A tryptophan on a β-strand lies at the center of the site studied here, flanked by other aromatic side chains and by arginines. It belongs to the target, a CopG family ribbon-helix-helix protein from a Nitrososphaerales archaeon. All structures were modelled, and the effect of each sequence change was judged from those predictions rather than measured.

Target sequence: MVKKFISISLPKDIVDRIDMIIKAGTLGYDSRPEFIKESVRKRLSELGHESGQTVRPFRIWDVTVDRVTIFDEMINRWVNIFIKEGVMTCELDRSEDCVHTKFVVEIPEVIAQFKRMGWKLPR

Starting binder sequence: SMIEEEMMRAFEEMKREVEGAKNLEEAEEVEEIIQRKFRRMSRRIKDRRDFSLLVEVFNELFDAIQEQMARLRNQ

Backbone model:
Amino acid sequence: MVKKFISISLPKDIVDRIDMIIKAGTLGYDSRPEFIKESVRKRLSELGHESGQTVRPFRIWDVTVDRVTIFDEMINRWVNIFIKEGVMTCELDRSEDCVHTKFVVEIPEVIAQFKRMGWKLPR
Amino acid sequence: SMIEEEMMRAFEEMKREVEGAKNLEEAEEVEEIIQRKFRRMSRRIKDRRDFSLLVEVFNELFDAIQEQMARLRNQ
């Protein structure tokens, strides 16, 4: 599968500081993309959200028959996902398909509920 | 409604506690109280619109305590 890339913009003062580190050579990074990618990966690892398992900065808060509440540590918000007739809707993202719903479909209690009700798991 | 009035009372009470926290230790205690109140009220609410309001109210409280903690770190 071809990886998708997105562009982001960073404040100039932050990028200037990254450039100083690259120029100094003390950490062995050769480019802005390399430094940024590794820094984000390391931060995700510190938060328990690097690969091996789908680990995201989400905590399960509550699971009921018609909703799941999680806490998104990346944005410091409780996020509610409504479940109606096998369809999950993230209230925050106003979407049936987002990082939050992808996390929720992996929760064993949710999987068991969908199985009991005869609903197909989204994706 | 009665649950909306309870939400507003909890909001005002916790807002005062946030503003009254004078150091990080006190602010962390307030954060814990906010979380416990959210959990207790969550268990009592069945109406979806009321639950959406609860989440909005408590996210605003969480934002407030995070801002207070940031201020206290800069002292």

The 75-residue minibinder laid its second and third helices across the target's strands, on either side of that tryptophan, Trp78. Each variant was compared with the baseline, the best design up to that point. All substitutions were in the binder, and their contact partners were in the target.

## Variant 1: both interface helices

Arg39Asn/Arg48Lys/Ser52Tyr/Phe62Tyr altered residues across the interface. Arg39 had lain against target Trp61 and hydrogen-bonded to its backbone, Arg48 had met Phe82 and the Ile83 backbone, Ser52 had bonded to Glu91, and Phe62 had touched Phe71, Asn76 and Trp78. Computed binding went down sharply. No reliable bound arrangement emerged, so the cause could not be traced.

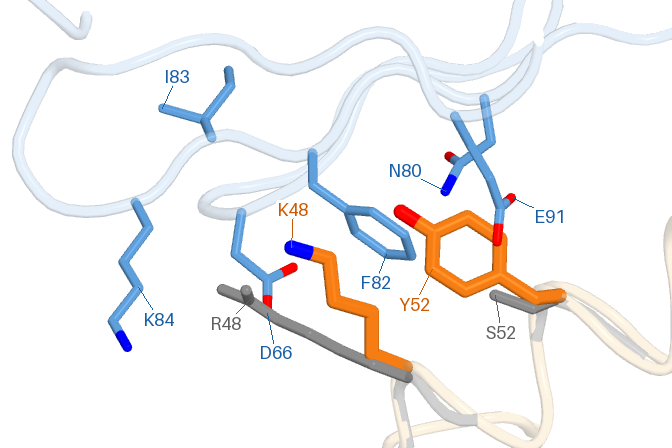
Arg48Lys and Ser52Tyr are overlaid on the earlier pose near target Phe82, Ile83 and Glu91, with old side chains gray, new ones orange and target residues blue. Here and below, any dashes link polar atoms that lie close in one sampled model; the text follows the consensus of the predictions, so the two can differ.

## Variant 2: a hydroxyl at position 38

Phe38Tyr added a hydroxyl to a helix 2 ring nestled among target Trp61, Thr69 and Trp78. The result was a large predicted loss, again without a dependable pose. The hydroxyl may have been hard to accommodate in this particular arrangement of the helices.

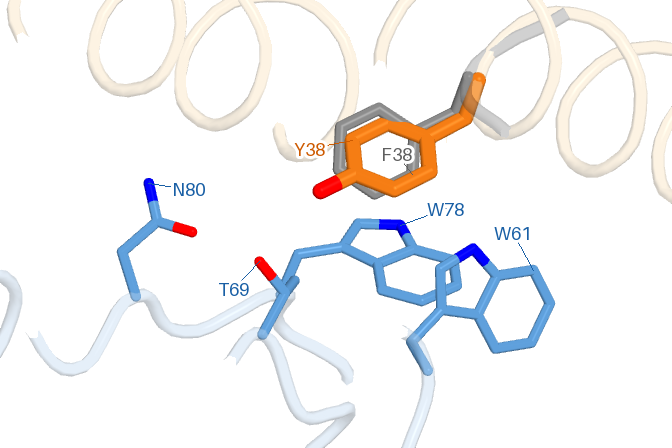
Phe38Tyr is shown with target Trp61, Thr69, Trp78 and Asn80.

## Variant 3: along helix 2

Leu24Phe/Arg39Ser changed a leucine away from the interface and the arginine lying along target Trp61. Predicted affinity was lower. Ser39 formed a hydrogen bond to Trp61 but was too short to cover it, a possible cost, although Phe24 could have acted indirectly.

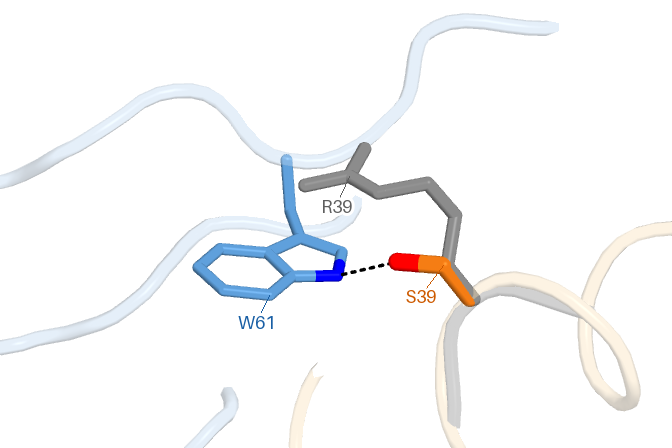
Arg39Ser is shown beside target Trp61.

## Variant 4: positions 34 and 59

In Ile34Val/Asn59Trp, the isoleucine had grazed target Trp78, while the helix 3 asparagine had touched Arg77 and Trp78 and bonded to the Trp78 backbone. The pair was computed to be strongly unfavorable, and the binder could not be placed with confidence. A bulky indole probably could not reproduce the amide's fit against the strand.

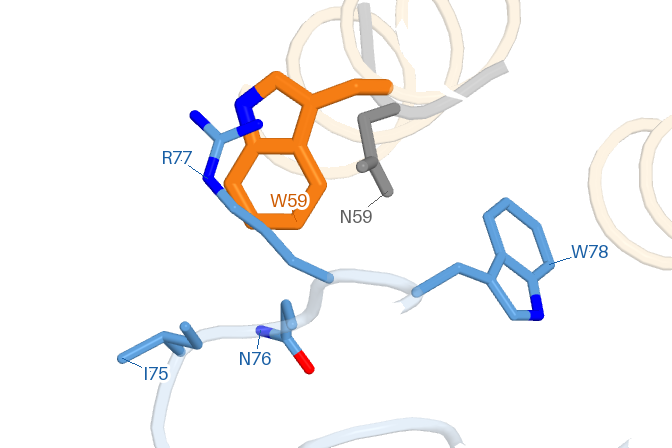
Asn59Trp is overlaid on the earlier pose near target Asn76, Arg77 and Trp78.

## Variant 5: a branched side chain at position 51

Phe51Ile replaced a helix 3 ring that had rested against target Arg67 and Asn80. Computed binding went up, and this variant became the baseline. Ile51 kept Arg67, reached Phe82 and made a backbone hydrogen bond with Asn80, while binder Ser42 lost its backbone bond to Arg67. The more compact side chain probably seated the helix better on the sheet.

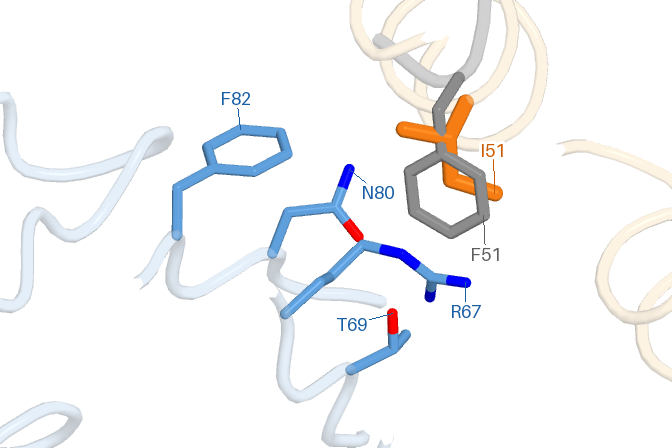
Phe51Ile is shown among target Arg67, Thr69, Asn80 and Phe82.

## Variant 6: beside the central tryptophan

Ile34Val/Phe58Ser shortened two neighbors of target Trp78, the isoleucine at its fringe and the phenylalanine pressed against it. This design was predicted to bind much worse. Val34 lost touch, Ser58 only brushed the indole, and the binder moved, pulling its Phe38 off Thr69 and Trp78. Removing nonpolar cover from the tryptophan was the likely cause.

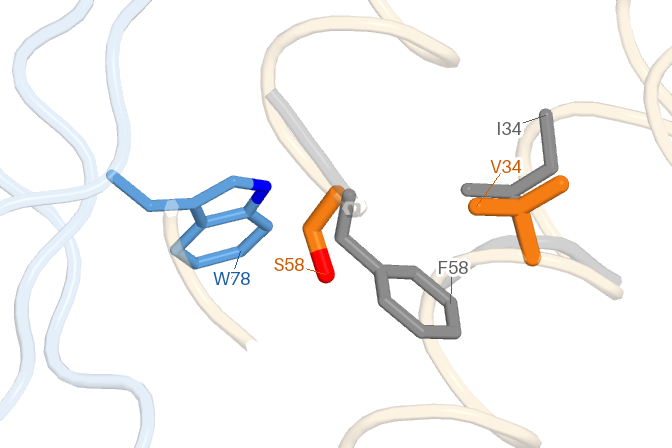
Phe58Ser and Ile34Val are shown with target Trp78.

## Variant 7: hydroxyls on helix 3

Val55Thr/Phe62Tyr modified a valine on target Trp78 and the ring contacting Phe71, Asn76 and Trp78. A predicted gain followed, and both substitutions were carried forward. Tyr62 kept the same partners. Thr55, shaped like valine, stayed on Trp78 and added a hydrogen bond to Asn80, as Ile51 lost its own. Binder Arg43 also formed a salt bridge with target Asp62. Threonine's combination of packing and bonding may have helped, but it was not tested alone.

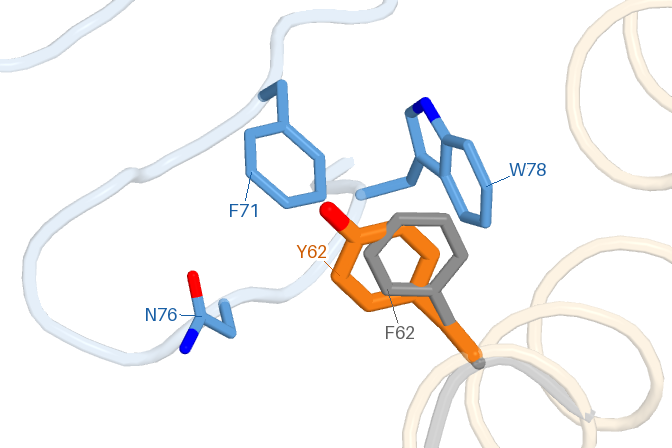
Phe62Tyr is shown against target Phe71, Asn76 and Trp78.

## Variant 8: related side chains

Phe38Trp/Arg39Lys/Ile51Leu/Tyr62Phe kept each residue's chemical class. Phe38 and Arg39 had shared target Trp61, with Phe38 also on Thr69 and Trp78, while Ile51 and Tyr62 held the patches around Phe82 and Phe71. Predicted affinity was far lower. Leu51 and Phe62 kept their partners, but Lys39 scarcely reached Trp61, and both Trp38 and binder Phe58 lost Trp78. The larger ring may have disrupted packing around that indole.

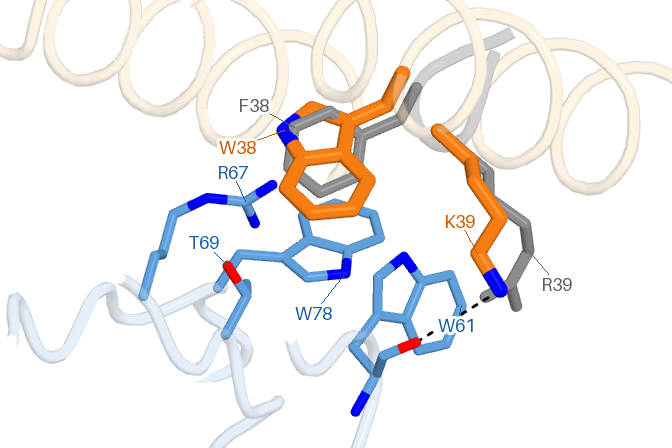
Phe38Trp and Arg39Lys are shown with target Trp61, Arg67, Thr69 and Trp78.

## Variant 9: positions 38, 39, 42 and 73

Phe38Tyr/Arg39Ser/Ser42Leu/Arg73Ala combined the earlier substitutions beside target Trp61 with changes to Ser42, which lightly touched Asp62 and Arg67, and Arg73, which had no stable partner. The combination was computed to be favorable and became the baseline.

The binder settled differently, giving up the Arg43 salt bridge. Tyr38 kept the ring's partners, Ser39 bonded to Trp61, and Leu42 lay against target Asp62, Arg67 and Thr69. Tyr38 and Ser39 had each appeared in a predicted loss, so their effects evidently depended on context. Leucine's added packing plausibly made the difference, though no variant isolated it.

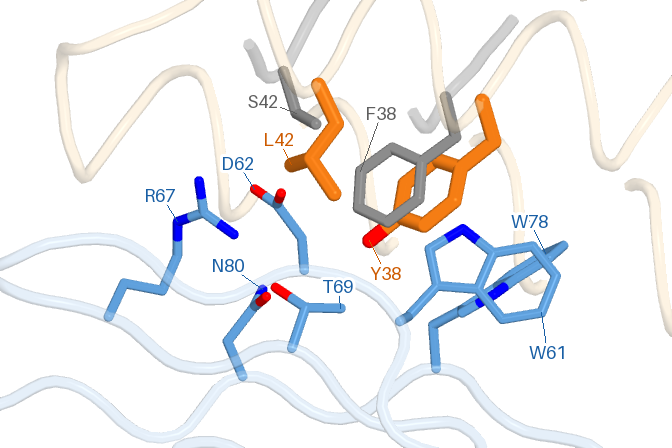
Phe38Tyr and Ser42Leu are shown with target Trp61, Asp62, Arg67, Thr69 and Trp78.

## Variant 10: around the two tryptophans

Gln35Met/Tyr38Leu/Phe58Tyr/Gln66Glu changed three residues on target Trp78, the first two also on Trp61, and a glutamine at the margin of Asn76. Computed binding went down. Met35 and Tyr58 kept their contacts, and Glu66 gained salt bridges to target Lys37 and Arg41 and a bond to Asn76. However, Leu38 missed Thr69, and binder Leu42 left Arg67. Looser helix 2 packing may have outweighed the new charge pairs.

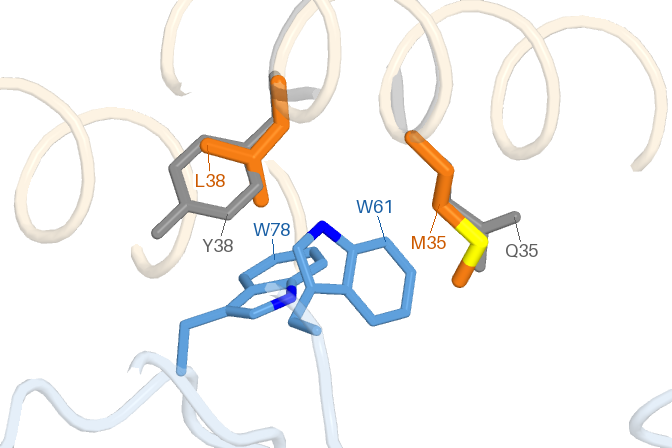
Tyr38Leu and Gln35Met are shown with target Trp61 and Trp78.

## Variant 11: charges at positions 42 and 70

Leu42Glu/Ala70Arg replaced the leucine against target Asp62, Arg67 and Thr69, and an alanine outside the interface. The variant was predicted to bind worse. Arg70 found no partner. Glu42 formed a salt bridge with Arg67 and a hydrogen bond with Thr69, but also sat close to the negative Asp62. Repulsion and the cost of shedding water probably exceeded the benefit.

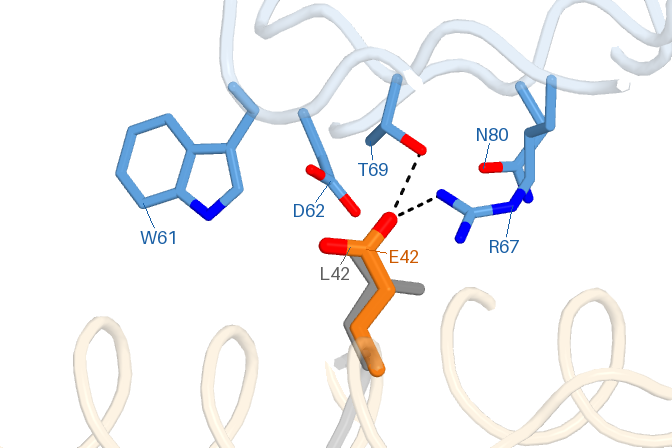
Leu42Glu is shown among target Asp62, Arg67 and Thr69.

## Variant 12: acids at the rim

Glu28Asp/Gln66Glu involved a glutamate with no lasting contact and the glutamine skimming target Asn76. Predicted affinity was essentially unchanged, and the baseline stood. Asp28 brushed target Met1, Glu66 engaged Arg41 and Asn76, and binder Glu31 paired with Lys3. Such peripheral polar contacts may do little more than replace contacts with water.

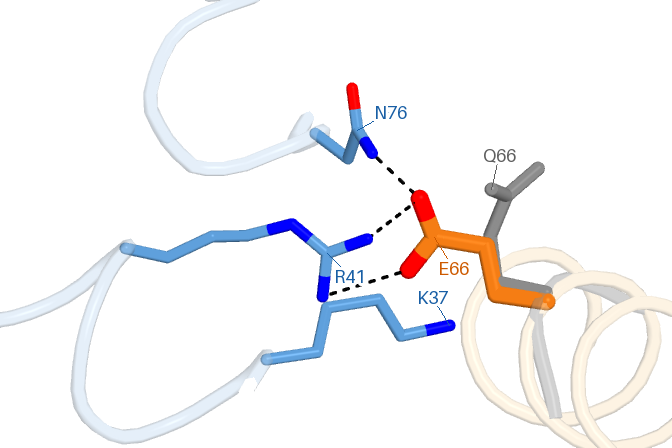
Gln66Glu is shown near target Lys37, Arg41 and Asn76.

## Variant 13: an amide at position 63

Asp63Asn neutralized the helix 3 residue that formed a salt bridge with target Arg77. Computed binding held about level, and the substitution was not kept. Asn63 had no consistent partner, suggesting that the bridge had contributed little.

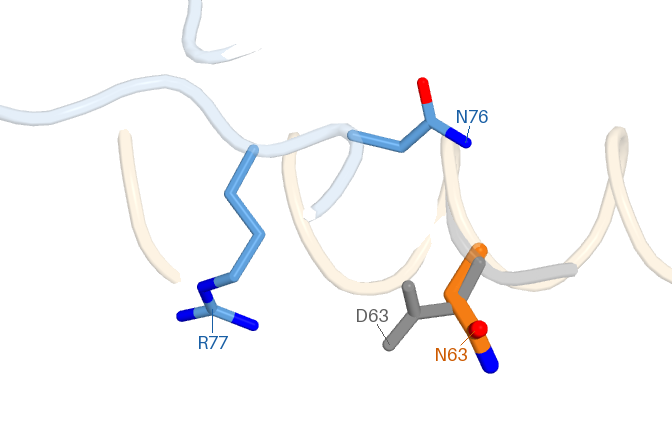
Asp63Asn is shown beside target Asn76 and Arg77.

## Variant 14: across the site

Gln35Leu/Arg48Tyr/Ser52Gln/Tyr62Lys changed, in order, the residues on the two target tryptophans, on Phe82, on Glu91 and on the Phe71 patch. The predicted loss was large. Every position kept its partners and Gln52 also reached Phe82, so the contacts did not explain it. Placing a charged lysine against aromatic rings was one possible cost.

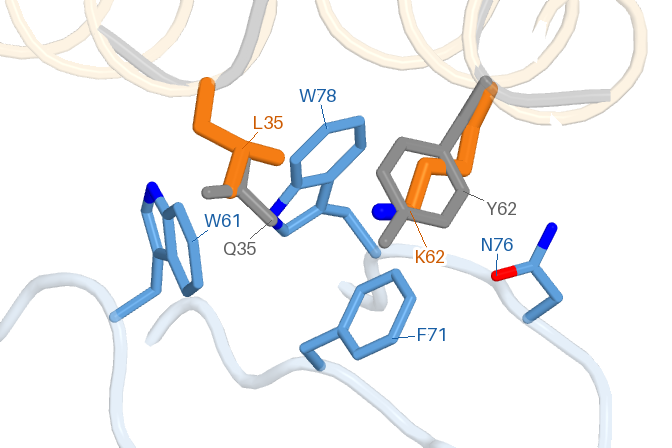
Tyr62Lys and Gln35Leu are shown with target Trp61, Phe71, Asn76 and Trp78.

## Variant 15: a ring at position 59

Asn59Phe replaced the asparagine that touched and hydrogen-bonded to target Arg77 and Trp78. It was computed to be unfavorable. Phe59 touched only Arg77, binder Gln35 left Trp78, and Glu56 took over Asp63's salt bridge. As the tryptophan in variant 4 had suggested, this position seemed to need a small polar group that could bond to the strand's backbone.

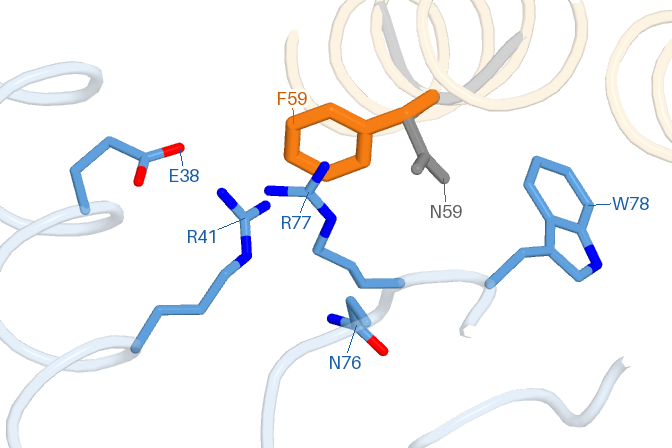
Asn59Phe is shown with target Asn76, Arg77 and Trp78.

## Variant 16: positions 62 and 63

Tyr62Leu/Asp63Glu altered the ring on target Phe71, Asn76 and Trp78 and the acid paired with Arg77. There was no clear predicted gain or loss, and neither was retained. Glu63 lost the salt bridge and Leu62 lost Asn76, but leucine still covered both aromatic partners, which apparently sufficed.

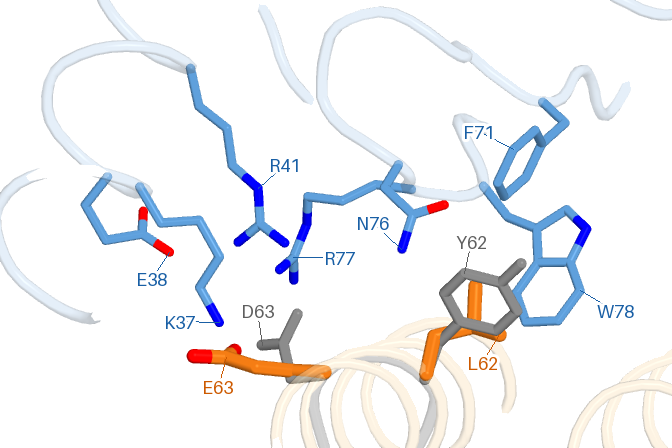
Tyr62Leu and Asp63Glu are shown with target Phe71, Asn76, Arg77 and Trp78.

## Variant 17: the end of helix 3

Ala73Leu enlarged a residue that lay clear of the target. Predicted affinity stayed about the same, and alanine was kept. Leucine also remained out of contact, which probably explained the indifference.

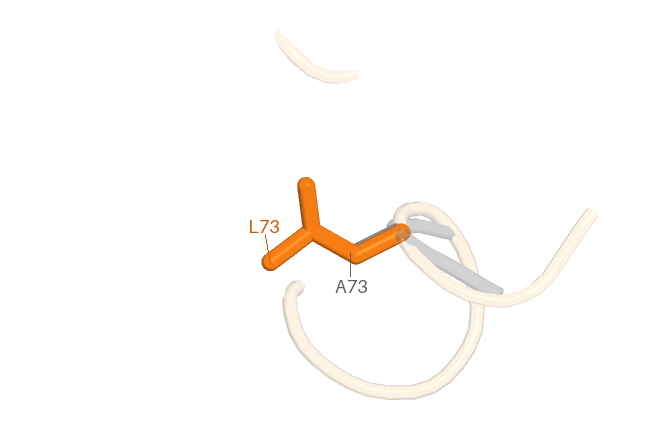
Ala73Leu is shown, with no target residue close enough to draw.

## Variant 18: positions 35, 62, 63 and 70

Gln35Lys/Tyr62Leu/Asp63Glu/Ala70Val repeated variant 16 while changing the glutamine on target Trp61 and Trp78 and the noncontacting Ala70. It was predicted to bind about as well as the baseline, which was retained. Although the binder moved, Leu62 still met Phe71 and Trp78, and Val70 remained free. Lys35 stayed on both tryptophans, its methylene chain presumably standing in for glutamine's.

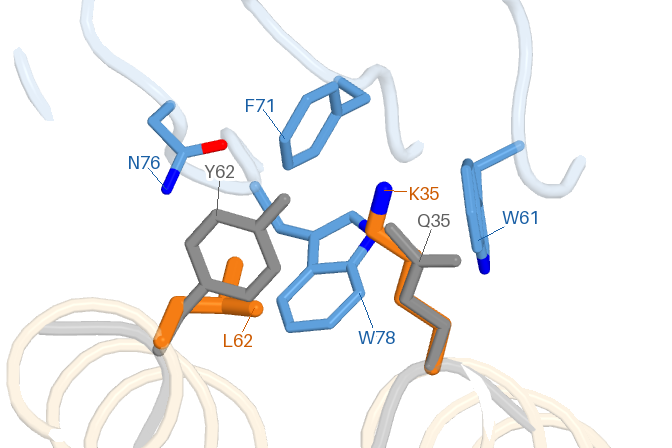
Tyr62Leu and Gln35Lys are shown with target Trp61, Phe71, Asn76 and Trp78.

## Variant 19: the nonpolar face

Tyr38Glu/Leu42Phe/Phe58Met/Tyr62Ala replaced the three rings around target Trp78 and the leucine beside Arg67. Computed binding went down steeply. In an altered pose, Phe42 reached Trp61 and Met58 kept Trp78, but Glu38 only grazed the tryptophans, Ala62 made just a backbone bond to Asn76, and binder Gln35 left Trp78. The likely cause was the combined loss of cover over the target's aromatic surface.

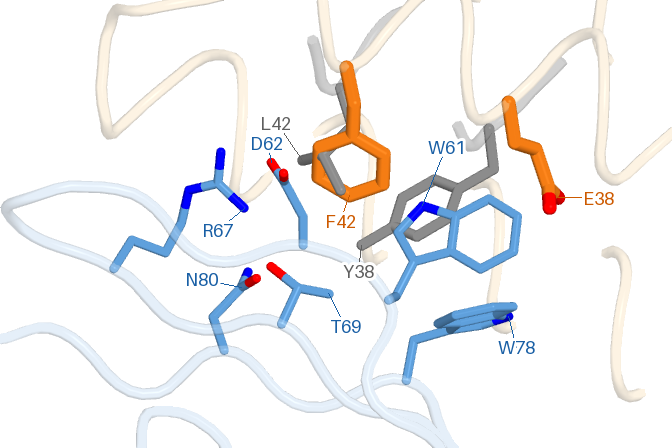
Leu42Phe and Tyr38Glu are shown with target Trp61, Arg67, Thr69 and Trp78.

## What the target asked of a binder

The best design was variant 9, carrying Phe38Tyr/Arg39Ser/Ser42Leu/Phe51Ile/Val55Thr/Phe62Tyr/Arg73Ala. It was predicted to bind far better than the starting design, with a confidently modelled interface.

Final binder sequence: SMIEEEMMRAFEEMKREVEGAKNLEEAEEVEEIIQRKYSRMLRRIKDRRDISLLTEVFNELYDAIQEQMARLANQ

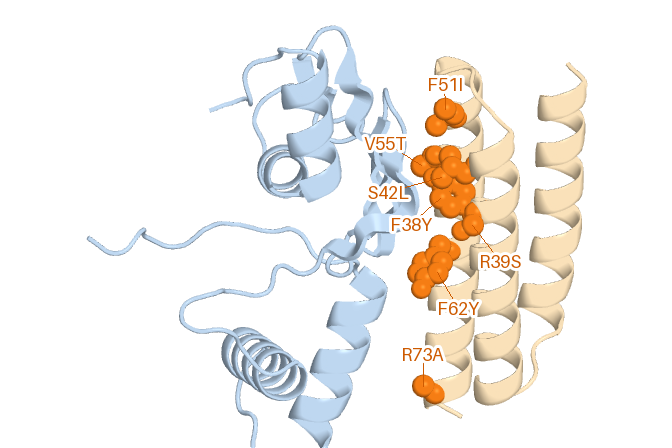
The final complex is shown with the target pale blue, the binder pale orange and side chains that differ from the start as orange spheres.

The predictions favored nonpolar cover over target Trp78 and its neighbors Trp61 and Phe71. This came from phenylalanine or, in the right context, tyrosine at binder position 38, phenylalanine at 58, and an aromatic residue or leucine at 62, supported by glutamine or lysine at 35. Near target Arg67, they favored the aliphatic Leu42 and Ile51. The polar residues of the favored design were small and closely placed: Asn59 on the target backbone, Thr55 at Asn80, Ser39 at Trp61 and Ser52 at Glu91. Of all these preferences, only those at 51 and 59 rested on single substitutions with a clear direction in the same sense as the final design.

The predictions argued against bulky rings at binder position 59 and, less directly, against tryptophan at 38, an acid at 42 beside target Asp62, and small or charged residues at 38, 58 and 62. Salt bridges at the rim and changes at position 73 made little computed difference.